# Reading a nanobody interface on a PTS sugar transporter IIA subunit

The target is PTS sugar transporter subunit IIA from Lactobacillus; the sequence shown may be one domain of it.

Target sequence: MKIEEEYLRVKISKFSELKDCVINLTRKLEPSLSREEILADIKKRDEMGDGLVSTSILIIHVIDQKIKQDTIFYITLENKISYFSVSEKNDYQLAKVILLVINPKHNLTSANHLMNFIKNK

Starting nanobody, with both chains numbered sequentially from their first residue: QVQLQESGGGLVQAGGSLRLSCAASGNTISGYSMGWYRQAPGKERELVASITIDNLAIYADSVKGRFTISRDNAKNTVYLQMNSLKPEDTAVYYCAAVRGPDLYRALDNPSGYDYWGQGTQVTVSS

A model of the two together, with the target as the first chain:
Amino acid sequence: MKIEEEYLRVKISKFSELKDCVINLTRKLEPSLSREEILADIKKRDEMGDGLVSTSILIIHVIDQKIKQDTIFYITLENKISYFSVSEKNDYQLAKVILLVINPKHNLTSANHLMNFIKNK
Amino acid sequence: QVQLQESGGGLVQAGGSLRLSCAASGNTISGYSMGWYRQAPGKERELVASITIDNLAIYADSVKGRFTISRDNAKNTVYLQMNSLKPEDTAVYYCAAVRGPDLYRALDNPSGYDYWGQGTQVTVSS
């Protein structure tokens, strides 16, 4: 199955607005998921460790069997926002977010642009 | 702790195929991100493919479209299907593992993996 990869730039000022953005993107992609289900999916996955890739890049995971189209959103934040990493027990200023919207029952997904987005400044 | 053992290497003609297996013991792989690395003589170990605990696969540009990584948690095994092999693919292939999401912090850095197999030789003749 081919994963879709989409780029966007967003103007937000705080982490709660990022959560709203994530929920809206996910619901446009998969309308059968509620806000509450998306937040629960994110929380469940974060219990394994948050997705802090570097001092300024966070991966947010929505993992749900209702997802029909596996998608990666590569999100550039126009303004940096504060994030507290539970895994690192520290505060960071996020510049980029990667939103993974993935069905765990799908075999093999390929992310062609993930490494470029992480490395690109 | 997890111990990793590769198998399936060998000699193959250019254009041929091989399937590598990485059998894990000591712990289940379901909590691990897994990867295949390779090292040719005189070169540094390089990423071939990785697969996260969420089944997201990441490939080196040189193998995209030819190689496929997969995992079977029930068999505690990771596979690398290698098609359309080229002499440049000749190397020792290593299986590696790291807990959970730590793969993203160590993507193309082999020192970010905690566990390594002993390697299997793949030789592609022209």

Structures and outcomes alike are computed, not measured: each effect on binding reflects how a structure prediction model judged the interface.

## CDR3 residues Y104 and R105, and their CDR2 neighbour D54

Trial 1 made the substitutions Y104M/R105K in CDR3 of the starting design. The pair is predicted to be damaging, and the working design stayed as it was. Y104 had packed against target V53 and I59, while R105 formed salt bridges with target D50 and E88 and a side-chain hydrogen bond to the backbone of L52. Neither replacement could be placed reliably in the model. Methionine lacks tyrosine's aromatic ring, and lysine, though still positive, lacks arginine's broad guanidinium group; either loss may have contributed.

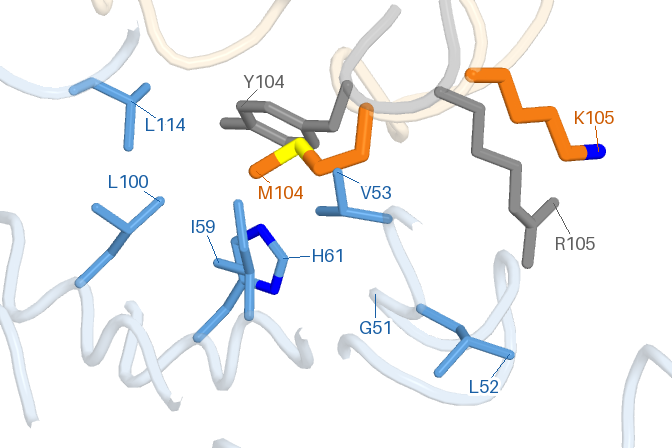
Y104M/R105K beside target residues V53, I59 and L100, with the old side chains in gray, the new ones in orange and the target in blue. Only one of the repeated predictions is pictured each time, with dashes for its possible hydrogen bonds; some don't hold up in repeat predictions, and the text doesn't count them.

Trial 2 made D54F in CDR2 and P101R in CDR3. Predicted affinity fell, so neither was carried forward. D54 had paired with target R45 through a salt bridge and also packed on I63; P101 had rested on G49. Neither new side chain had a dependable modelled position. Phenylalanine cannot replace aspartate's negative charge opposite R45, which is a likely part of the loss, although the effect of P101R was not separated from it.

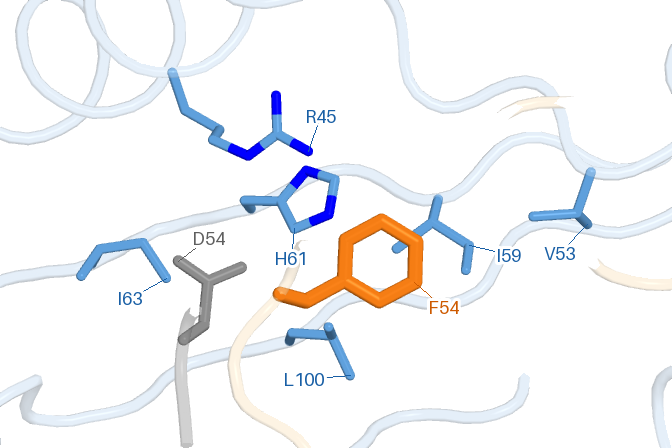
D54F near target residues R45, H61 and I63.

## CDR2 residues 51 and 57, facing the L108–A111 loop

Trial 3 combined two CDR2 substitutions, I51Y and A57S. The predicted effect was positive, and both entered the working design. I51 had made no steady contact with the target, whereas Y51 packed on target L108. S57 kept the backbone-to-backbone hydrogen bonds with T109 and A111 and added side-chain hydrogen bonds to the backbone of T109 and S110, but gave up A57's packing on L108. Nearby, N55 gained hydrogen bonds to the backbone of P104 and H106, while R105 lost its bond to the backbone of L52. Tyrosine's larger aromatic surface plausibly helped at 51, but the pair cannot be divided.

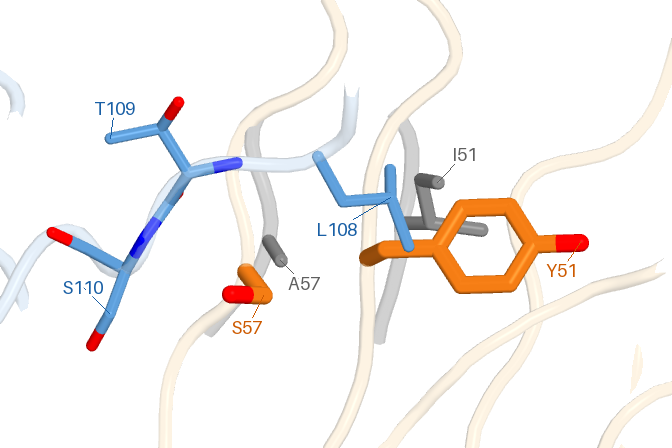
I51Y/A57S with target residues L108, T109 and S110.

Trial 4 tested Y51P in CDR2 with L107I in CDR3. Together they are predicted to destabilize the complex, and the working design kept Y51 and L107. P51 made only slight contact with target L108, where Y51 had packed. At 107, isoleucine still packed on target M115, as leucine had. The contacts therefore point towards the loss of tyrosine's aromatic surface at 51, without proving that L107I was harmless.

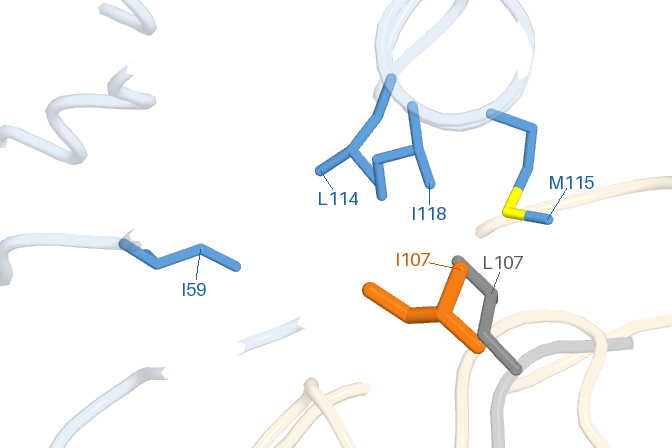
L107I near target residues L114, M115 and I118.

## CDR3 residue 108, between V53 and K119

Trial 5 paired S57A in CDR2 with D108Y in CDR3. Predicted affinity rose, and the working design took both. A57 recovered its packing on target L108 and kept the backbone bonds to T109 and A111, but lost the serine side-chain bonds. D108 had formed a salt bridge with target K119; Y108 instead packed on V53, S54 and I118, and its backbone hydrogen-bonded to K119. A large aromatic side chain may suit this mixed surface better than a small charged one, though the gain belongs to the pair.

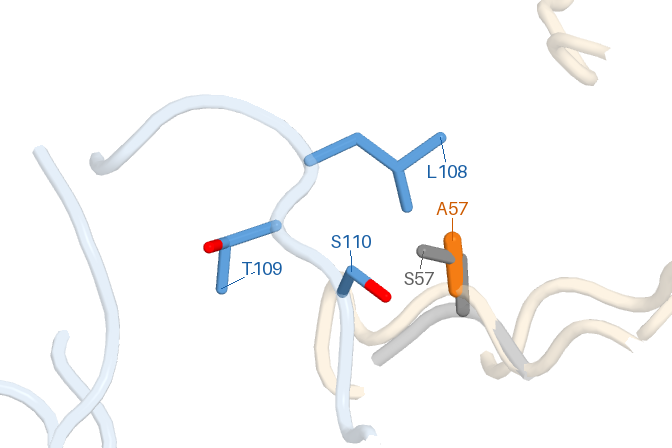
S57A with target residues L108, T109 and S110.

Trial 6 joined L56I in CDR2 to Y108S in CDR3. The pair is predicted to be damaging and was left out. L56 had packed on target L100 and A111; I56 shifted to I72 and I102. S108 only grazed M115 and K119, losing Y108's packing and its backbone bond to K119. R105 also lost its salt bridge with D50 and its bond to the backbone of L52. Serine is too small to replace tyrosine's contact surface, a probable contributor, but L56I was not tested alone.

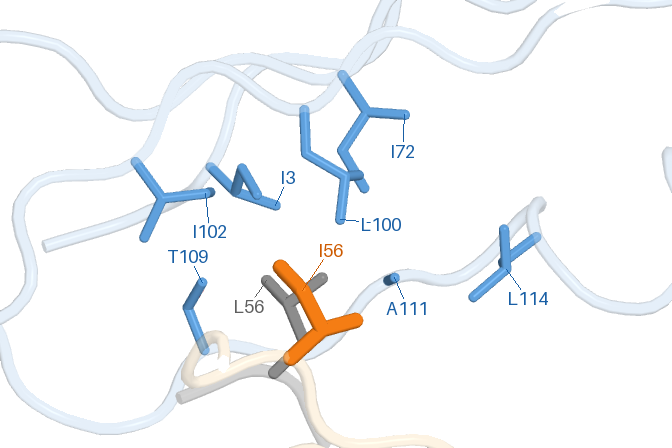
L56I with target residues I72, L100, I102 and A111.

## The CDR2 hydrophobic residues 56 and 58

Trial 7 changed two CDR2 positions, L56I/I58L. Their predicted effect was negative, and the working design retained L56 and I58. I56 touched several target residues, including I72, L100 and I102, but only lightly, in place of leucine's firmer packing on L100 and A111. L58 stayed packed on M115, just as I58 had been. Elsewhere, the salt bridge from R105 to D50 disappeared. All four side chains are hydrophobic, so the fall more likely reflects fit than polarity.

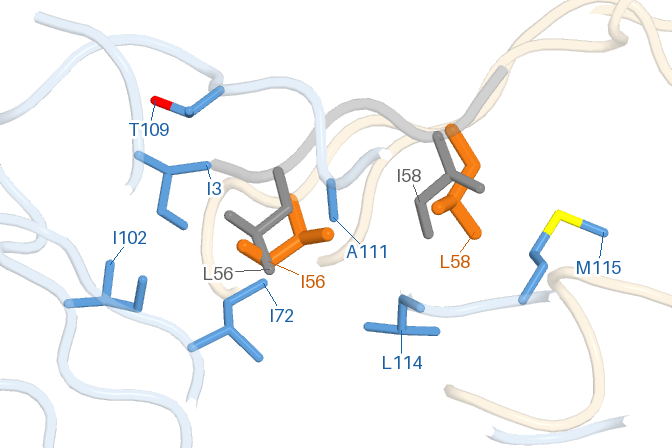
L56I/I58L with target residues I72, I102, L114 and M115.

Trial 8 placed L56N in CDR2 alongside L107R in CDR3. Predicted affinity fell sharply, and the design was set aside. L56 had packed on target L100 and A111; L107 had packed on M115 and made a backbone hydrogen bond to K119. The model placed neither replacement with confidence. Putting a polar side chain at 56 and a positive charge at 107, close to target K119, plausibly disfavors these hydrophobic contacts, but the two effects remain merged.

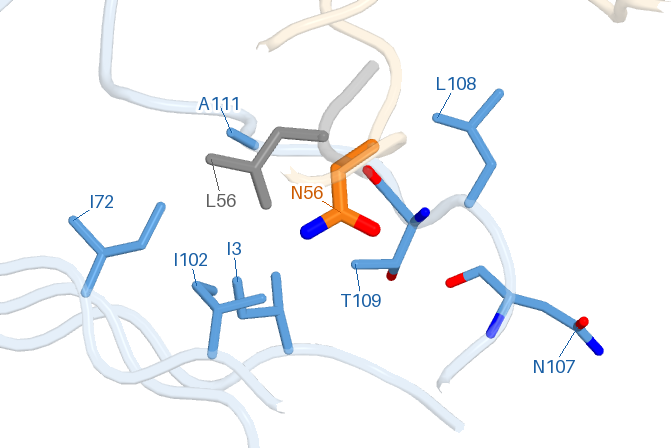
L56N laid onto the earlier design's pose, near target residues I72, L100 and I102.

## Y108 with CDR2 residues 59 and 54

Trial 9 brought together Y59N in CDR2 and Y108I in CDR3. The combination is predicted to destabilize the complex, so both tyrosines remained. Y59 had packed on target S110, which N59 barely met. I108 still packed on V53 but lost S54, I118 and the backbone bond to K119. Both replacements removed an aromatic ring, and the reduced contact at each site is consistent with the result.

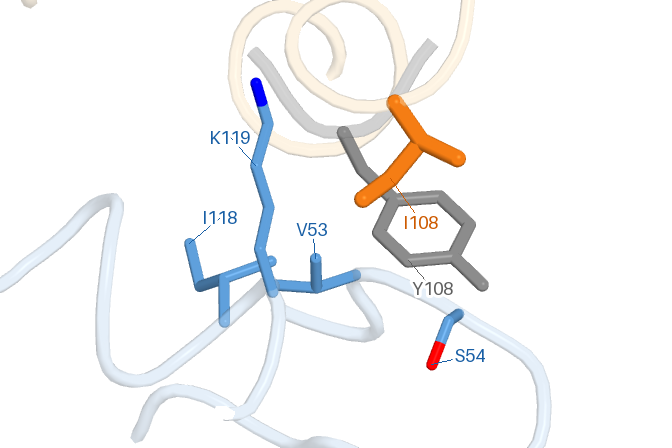
Y108I with target residues V53, S54, I118 and K119.

Trial 10 made D54E in CDR2 and Y108P in CDR3. The predicted effect was negative, and neither was kept. E54 preserved the salt bridge with target R45 and added packing on H61 and I63, as might be expected of a longer side chain with the same charge. P108, by contrast, had no steady target contact, and R105 lost its bond to the backbone of L52. The contacts cast more suspicion on Y108P than on D54E, though only the pair was judged.

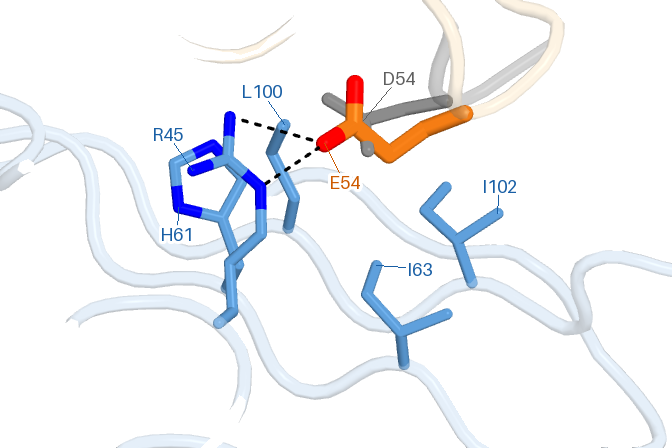
D54E with target residues R45, H61 and I63.

## The CDR3 arginines and residue 103

Trial 11 replaced two CDR3 arginines, R99L/R105L. This is predicted to be damaging, and the working design kept both arginines. R99 had only brushed target M48, and L99 made no steady contact. The larger change was at 105: leucine still packed on V53 but lost the salt bridges with D50 and E88 and the bond to the backbone of L52. An uncharged side chain cannot satisfy those acidic residues, which probably explains part of the fall.

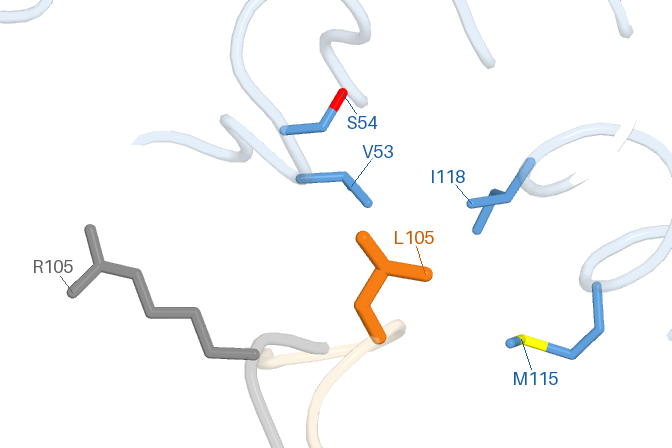
R105L near target residues V53, S54 and M115, with the old binder laid onto the new pose.

Trial 12 made L56I in CDR2 and L103G in CDR3. The pair is predicted to be advantageous, and both joined the working design. I56 packed on target L100 and I102, where L56 had met L100 and A111. N55 gained packing on L108, and A57 gained packing on S110. Position 103 had no steady target contact before or after, so the contacts do not show what glycine contributed, or whether it mattered at all.

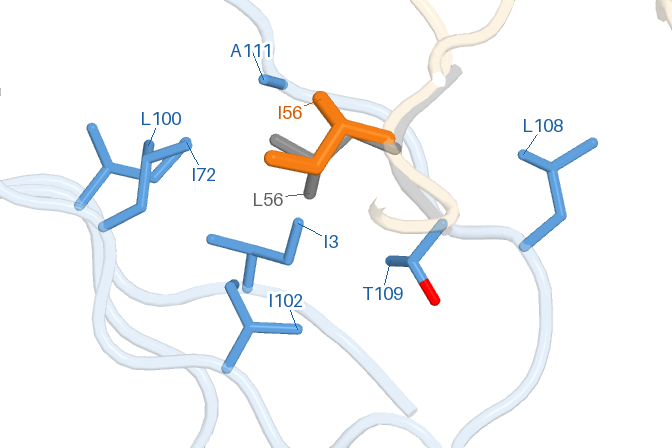
L56I with target residues L100, I102 and A111.

Trial 13 made I56L in CDR2 and Y104F in CDR3. Predicted affinity dropped markedly, and the working design did not change. L56 packed on target I72 and L100. F104 kept tyrosine's contacts with I59 and L100 and even added L114. A57, however, lost its packing on L108 and S110. Phenylalanine lacks tyrosine's hydroxyl group, but no hydrogen bond from that group had been seen, so the direct contacts do not account for so large a fall.

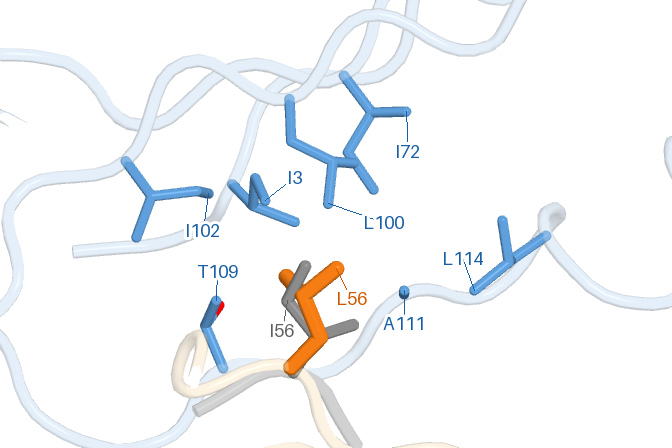
I56L with target residues I72, L100, I102 and L114.

## CDR2 residues 51 and 53, with CDR3 residues 101 and 108

Trial 14 made Y51W/I53A, both in CDR2. The predicted effect was negative, and Y51 and I53 stayed. W51 still packed on target L108, so aromatic contact there survived. I53 had only lightly touched R45 and M48; A53 made no steady contact. D54 gained a hydrogen bond to H61, but A57 and Y59 both lost their packing on S110. Alanine's smaller hydrophobic surface may have contributed, while any cost of tryptophan is unresolved.

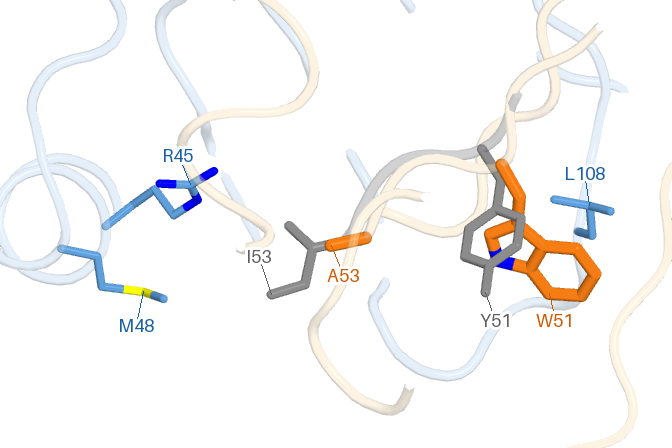
Y51W/I53A with target residues R45, M48 and L108.

Trial 15 joined Y51M in CDR2 to Y108L in CDR3. The pair is predicted to be strongly destabilizing, and neither was adopted. M51 continued to pack on target L108. The binder's new leucine at 108 kept V53 and I118 but lost S54 and the backbone bond to K119. Both substitutions exchanged an aromatic side chain for an aliphatic one, a plausible common weakness, yet the contacts lost seem modest beside the size of the fall.

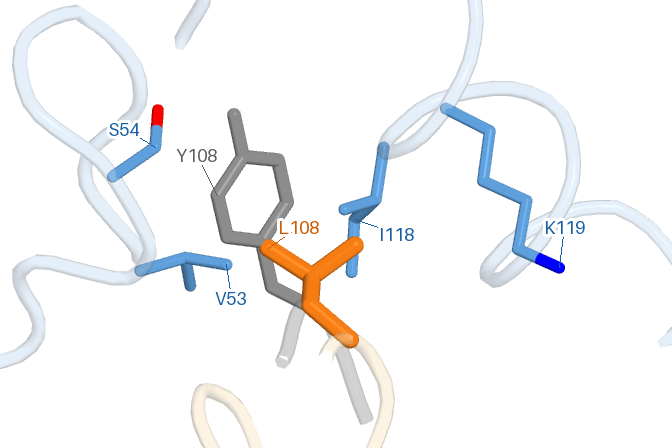
Y108L with target residues V53, S54, I118 and K119.

Trial 16 made I53P in CDR2 and P101Y in CDR3. It is predicted to be severely damaging, and the working design stood. P53 lost I53's light touch on target R45 and M48. Y101 packed on R45, M48 and H61, more than P101's contact with M48 alone. Yet D54 lost its salt bridge with R45, and L107 lost its packing on M115. Losing that charge pair may have outweighed the added aromatic contact.

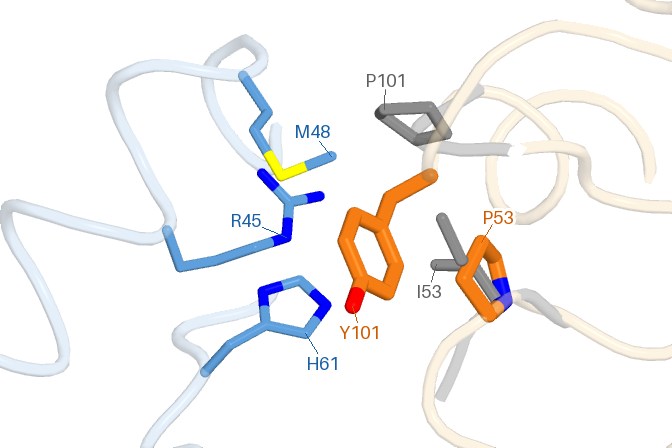
I53P/P101Y with target residues R45, M48 and H61.

The best design overall was the one from trial 12. It differs from the start by I51Y, L56I, L103G and D108Y, with A57 restored, and its predicted affinity is far higher.

Final nanobody: QVQLQESGGGLVQAGGSLRLSCAASGNTISGYSMGWYRQAPGKERELVASYTIDNIAIYADSVKGRFTISRDNAKNTVYLQMNSLKPEDTAVYYCAAVRGPDGYRALYNPSGYDYWGQGTQVTVSS

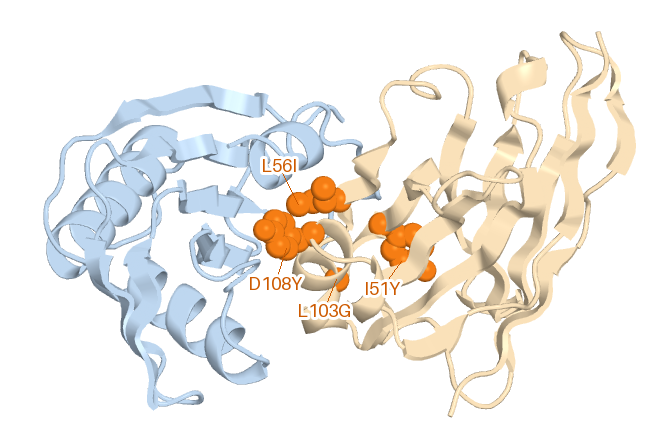
The whole final complex, with the target in pale blue, the binder in pale orange and side chains that differ from the start as orange spheres.

## What this target wants from a binder

The predictions favor a binder that combines hydrophobic packing with a few well-placed charges. In CDR2, position 51 favors tyrosine against target L108; proline, tryptophan and methionine all appeared in losing pairs. Position 54 favors a negative charge facing R45. Aspartate is the safer choice, since glutamate kept the salt bridge but was tested only beside Y108P. Position 56 favors an aliphatic side chain near L100; the ranking of isoleucine and leucine depends on their partners. Position 57 favors a small residue, with both alanine and serine appearing in improved designs, and tyrosine at 59 is the better-supported choice against S110.

In CDR3, arginine at 105 is favored opposite D50, with lysine and leucine both in losing pairs. Tyrosine is favored at 104, although the contacts do not explain why phenylalanine fared so poorly. Position 107 favors leucine against M115, and 108 favors tyrosine across V53, S54 and I118; serine, isoleucine, proline and leucine there all accompanied losses.

The predictions advise against a polar residue at 56, a positive charge at 107, loss of the charges at 54 or 105, and proline at 51, 53 or 108. Since every trial changed two positions, these remain leanings rather than isolated effects, and single substitutions would be the clearest way to test them.